# Designing a minibinder for a bacterial peptidase inhibitor

The target is a bacterial peptidase inhibitor, or possibly one domain of it: MRKMMTTAAALVFAAGAVTAVGATQAQAATTASHGCDSGYVCLYPGAGWNNDRPTHKYYTYGAHNLSNMYGTYRIFNNQSGGATMQTCTGYNGTGCQGHLPSGWYIDKDMTPINSIVLNRP

The starting design is a 70-residue minibinder: VRIGAEPQSDEDKRLSIESDVRILRESGADPELYRALLRALRDPSLRRPALAAFVVAGFDDDDVVVDPPQ

The site of interest combines strands and loops of the target. It includes the stretch from Q97 to K108, a neighbouring stretch around G81 to T87, and residues such as H34, W49 and F76. All structures and all changes in binding described here are computed, and none has been checked by experiment.

Each trial makes one or more swaps in the binder and is compared with the running best, which at first is the starting design.

## The binder's helices, loops and first strand

Q: Is binding to the target preserved, improved, or reduced following E26T?

A: Reduced, by prediction. The swap trades an acidic side chain in helix 1 for a short, branched one. Neither version has a reliable placement on the target, so contacts cannot explain the result.

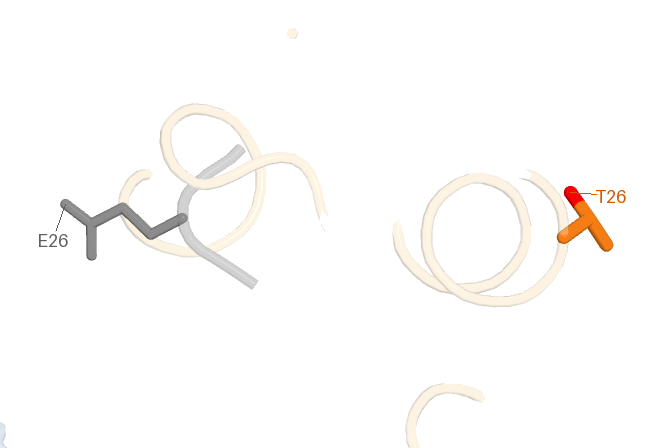
E26T, with the old side chain gray and the new one orange; target residues, blue in other close-ups, are too distant to appear. These views use one predicted model apiece and draw its polar contacts as dashes; a bond that most other predictions lack is treated as absent in the text.

Q: Would the binder bind better or worse after D61L?

A: Worse, in the model. A charged loop residue becomes hydrophobic, and the binder's position is uncertain both before and after. D61 stays.

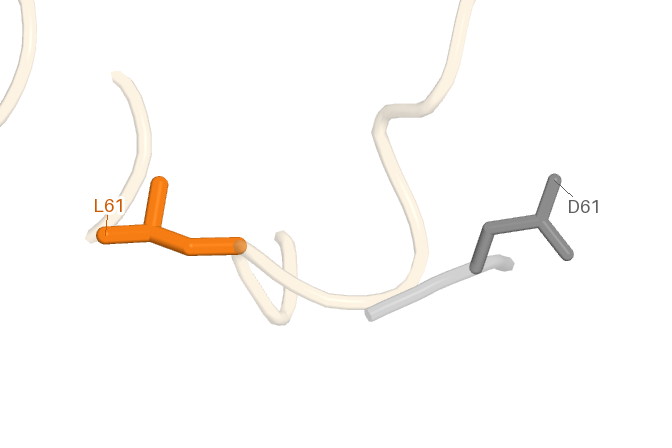
D61L, with no target residue near enough to draw.

Q: Is the interaction with the target likely to be reinforced by D67W?

A: No, it is predicted to be undermined. Tryptophan offers this loop a large surface to bury, but no dependable binding arrangement emerges.

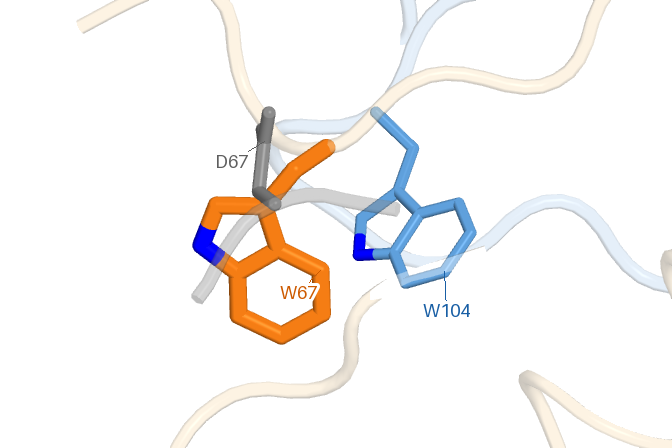
D67W, shown with target W104.

Q: What is the predicted consequence of G4I for target engagement?

A: Probably weaker engagement. Strand 1 gains a bulky side chain where it had none. With neither version convincingly docked, the cause is unclear.

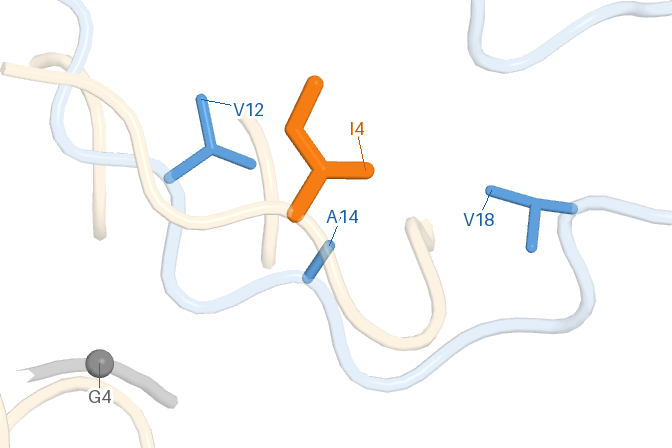
G4I, shown with target V12, A14 and V18.

Q: Is binding preserved, improved, or reduced following R22F?

A: Reduced, as computed. An aromatic ring replaces a positive charge in helix 1, again with no trustworthy contacts to interpret. The starting design remains the running best.

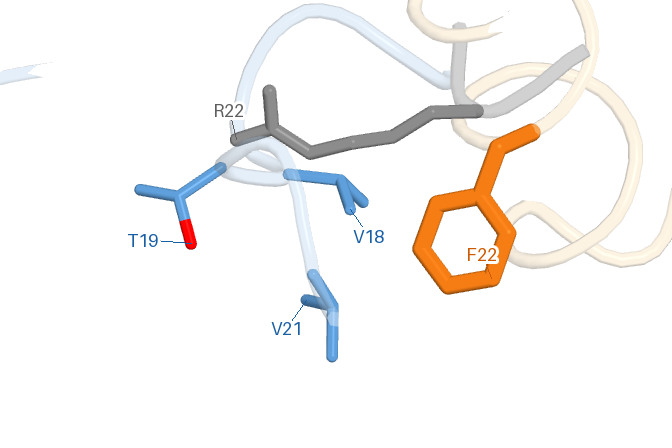
R22F, shown with target V18, T19 and V21.

## The surface around target W104

Q: Would the binder bind better or worse after V55I?

A: Better, by prediction. The previously unplaced binder now takes a defined position, with I55 in helix 3 resting against target P101 and W104. Isoleucine is one carbon larger than valine, and that reach plausibly helps it meet the two rings. V55I joins the running best.

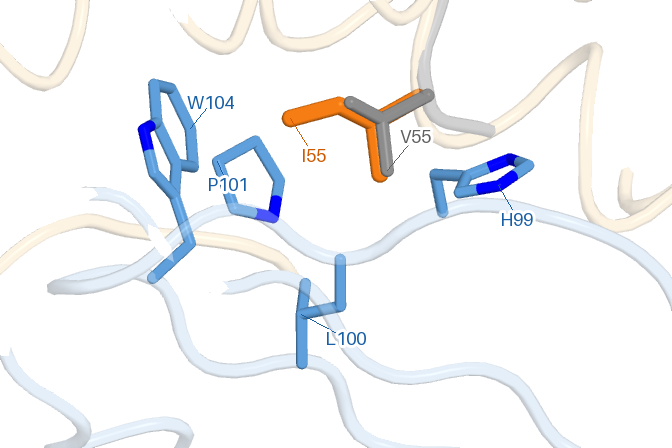
V55I, shown with target H99, L100, P101 and W104.

Q: Is the interaction likely to be reinforced by G4E together with L51Y?

A: No, it is predicted to be severely undermined. Beforehand, binder G4 forms a backbone hydrogen bond with the backbone of target Y105, and binder L51 in helix 3 touches target W104. Afterwards, the defined placement is gone. Either larger side chain could crowd the interface, but this trial cannot separate them. Both are dropped.

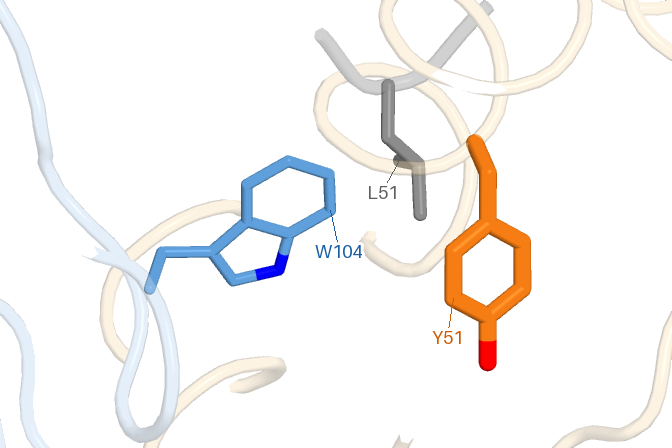
L51Y, overlaid on the earlier design's pose beside target W104.

Q: What is the predicted consequence of A5S with F59W for target engagement?

A: Probably much stronger engagement. Binder position 5, in strand 1, touches target W104 as either alanine or serine. In a binder loop, F59 lies against target T87, Q97 through L100, I106 and K108, with a backbone hydrogen bond involving Q97.

W59 occupies the same patch, hydrogen bonding to target T87 and to the backbone of target Q97. Its broader ring and NH group may suit this partly greasy, partly polar surface, though neither swap is tested alone. Both are carried forward.

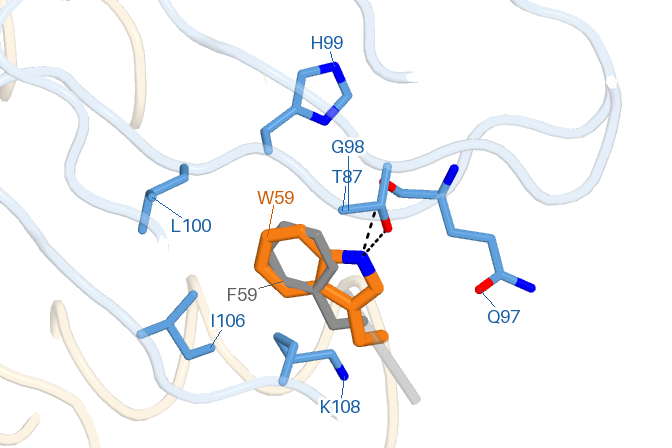
F59W, shown with target T87, Q97 through L100, I106 and K108.

## Binder helix 1 and the loop before it

Q: Is binding preserved, improved, or reduced following S19M?

A: Greatly reduced, in the model. Binder S19 in helix 1 hydrogen bonds to the backbone of target G82. Methionine gives that up and leans on target T84 and P121 instead. The binder shifts, and its E6 loses touch with target W49 and Y105. A small polar side chain seems to fit better here, and S19 stays.

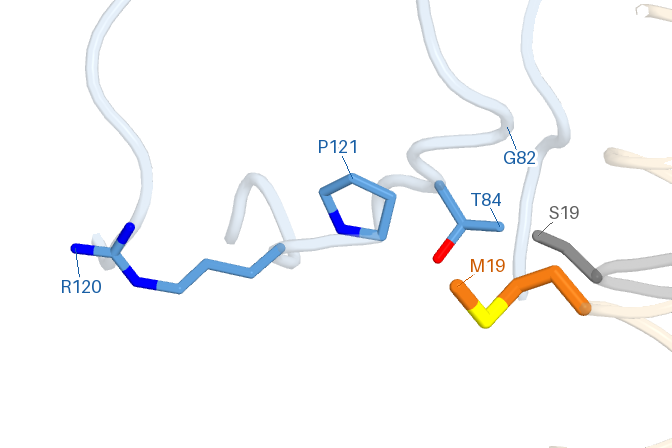
S19M, shown with target G82, T84, R120 and P121.

Q: Would the binder bind better or worse after E6G?

A: Much worse, by prediction. Binder loop residue E6 hydrogen bonds to target H34 and lies against target H34, W49, F76 and Y105. Glycine retains only the backbone pairing with target G103. The lost side-chain contacts probably matter, and glycine may also loosen the loop. The swap is discarded.

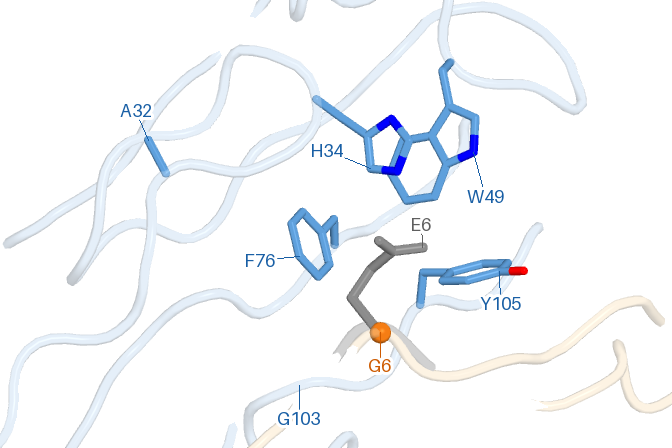
E6G, shown with target H34, W49, F76, G103 and Y105.

## Binder helix 3 and the strands

Q: Is the interaction likely to be reinforced by R48F?

A: Yes, it is predicted to be reinforced. In helix 3, arginine only grazes target W104, whereas phenylalanine settles against it. Binder L51 also gains contact with target P101, and binder I55 with target L100.

There are costs: binder E6 leaves target W49 and Y105, and binder S16 loses its hydrogen bond to the backbone of target S102. The fuller hydrophobic cluster apparently outweighs them, and R48F enters the running best.

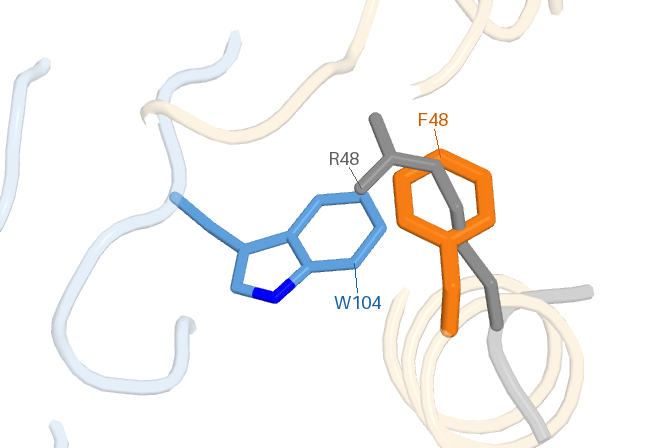
R48F, shown with target W104.

Q: What is the predicted consequence of G4L for target engagement?

A: Probably much weaker engagement. Binder G4 pairs its backbone with that of target Y105, and with leucine the binder no longer docks reliably. Isoleucine here also fared worse, as did glutamate in a double swap, which suggests little room for a side chain. G4 stays.

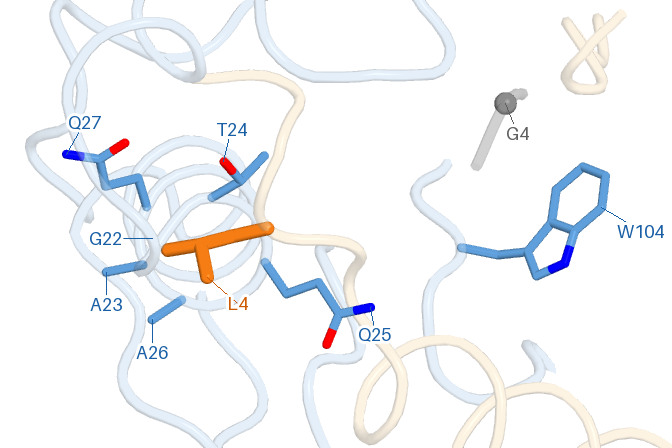
G4L, overlaid on the earlier design's pose with target G22 through Q27 and W104.

Q: Is binding preserved, improved, or reduced following V56M and V66N together?

A: Greatly reduced, as computed. Neither binder V56 in helix 3 nor V66 in strand 2 touches the target consistently, yet the variant loses its defined placement. The contacts do not explain this, although one or both valines might support the binder's own fold. Both are retained.

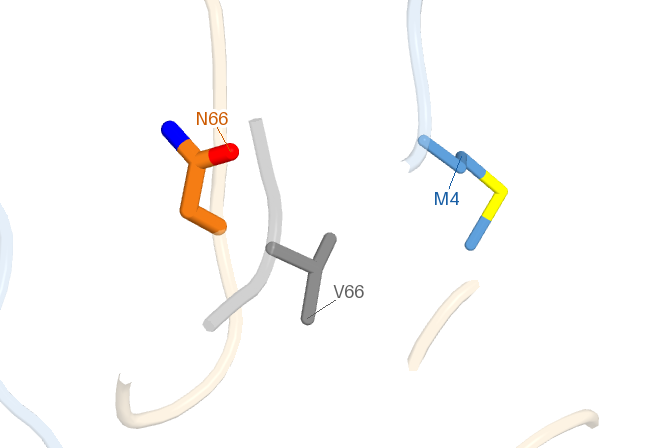
V66N, overlaid on the earlier design's pose with target M4.

## Beside target G82 and H34

Q: Would the binder bind better or worse after S19T?

A: Better, in the model. Threonine keeps the hydrogen bond to the backbone of target G82 that methionine lost. No new contact accounts for the gain; perhaps the added methyl group steadies the hydroxyl. S19T is carried forward.

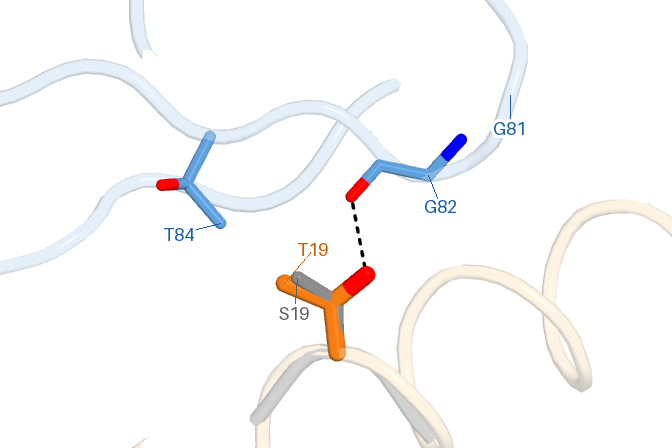
S19T, shown with target G81, G82 and T84.

Q: Is the interaction likely to be reinforced by E6Y?

A: No, it is predicted to stay about as it is. Tyrosine loses the hydrogen bond to target H34 but reaches target A32, touching it and bonding to its backbone. Contact with target H34 and F76 survives, as does the backbone pairing with target G103. One polar link seems to stand in for another, and the running best keeps E6.

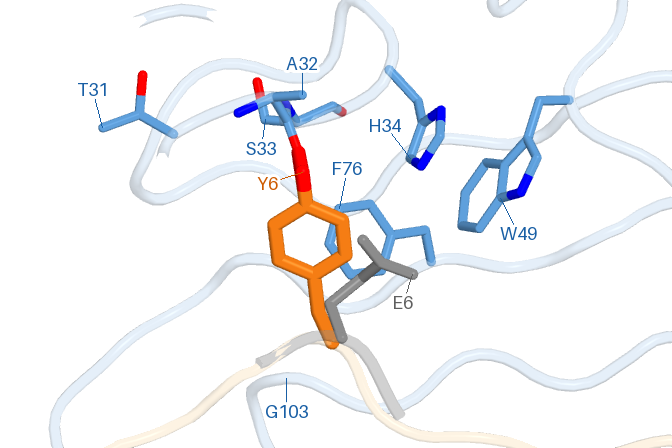
E6Y, shown with target A32, H34, F76 and G103.

Q: What is the predicted consequence of E6M for target engagement?

A: Probably much weaker engagement. Methionine spreads over target A32, H34, W49, F76 and Y105 and keeps the backbone pairing with target G103, but the hydrogen bond to H34 disappears without replacement. Taken with glycine and tyrosine, this suggests that position 6 needs a side-chain hydrogen bond more than extra nonpolar contact. E6 stays.

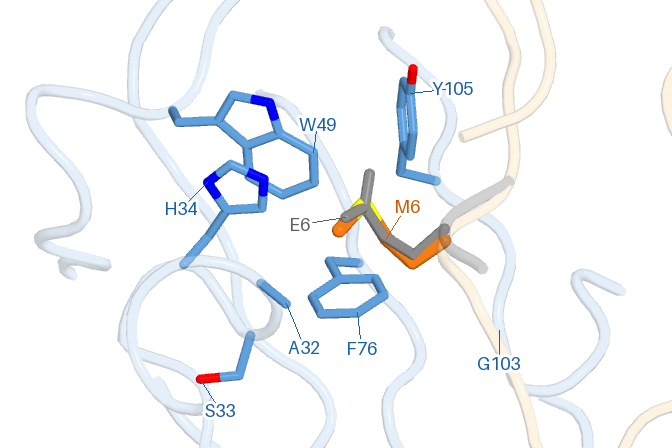
E6M, shown with target A32, H34, W49, F76, G103 and Y105.

## Along the target's G98 to P101 loop

Q: Is binding preserved, improved, or reduced following I55R?

A: Greatly reduced, by prediction. Binder I55 nestles against target L100, P101 and W104, while arginine reaches only P101 and W104. The binder shifts: its L51 leaves target P101, its A52 leaves target W104, and its W59 loses the hydrogen bond to target T87. A long, charged side chain probably fits poorly in this hydrophobic cluster, so I55 is retained.

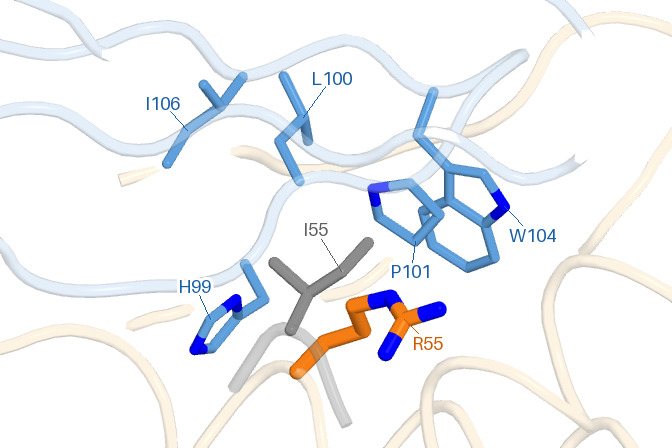
I55R, shown with target H99, L100, P101, W104 and I106.

Q: Would the binder bind better or worse after G58D?

A: Neither, it is expected to be similar. At the end of helix 3, binder G58 pairs its backbone with that of target G98. Aspartate instead touches G98 and hydrogen bonds to the backbone and side chain of target H99. Meanwhile, binder I55 loses contact with target L100, and binder W59 loses its bond to the backbone of target Q97. Gains and losses appear to cancel, and G58 stays.

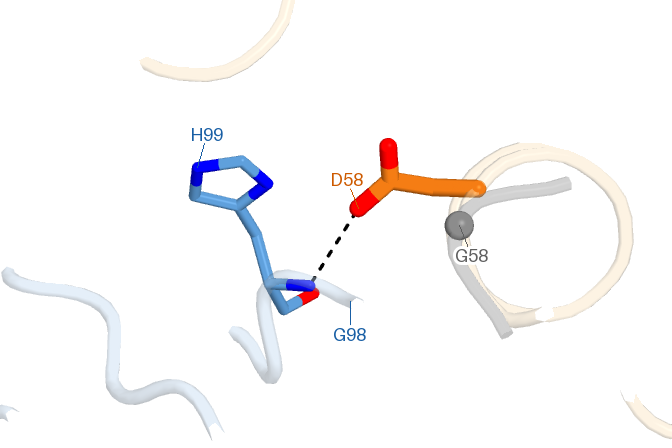
G58D, shown with target G98 and H99.

## The whole interface

The best design overall carries A5S, S19T, R48F, V55I and F59W. It has a confidently modelled interface and is predicted to bind far better than the starting design.

Its sequence is: VRIGSEPQSDEDKRLSIETDVRILRESGADPELYRALLRALRDPSLRFPALAAFIVAGWDDDDVVVDPPQ

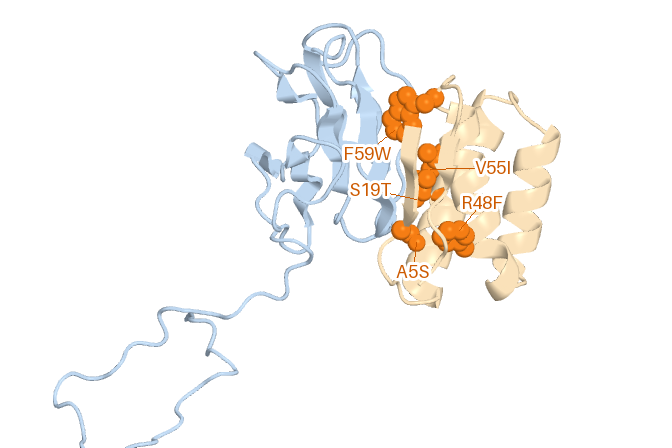
The final complex, with the target pale blue, the binder pale orange and the side chains that differ from the start as orange spheres.

The predictions favor a binder that covers target L100, P101 and W104 with hydrophobic side chains. Binder F48, L51, A52 and I55 do this from helix 3, while I3 and S5 meet target W104 from strand 1. Next door, a large aromatic residue that can hydrogen bond, binder W59, appears to suit the patch around target T87, Q97 and I106, though its gain is shared with A5S.

Polar contacts surround this core. Binder R2, G4 and E6 pair their backbones with target D107, Y105 and G103, respectively. Binder D61 forms a salt bridge with target K108, and binder D67 hydrogen bonds to target Y105. The favored choices are glycine at position 4, a hydrogen-bonding side chain such as glutamate or tyrosine at 6, and a small hydroxyl-bearing one at 19, preferably threonine.

The predictions argue against bulk at binder positions 4 and 19, arginine at 55, and any swap at 6 that gives up its side-chain hydrogen bond without a replacement, even if it touches more of the target.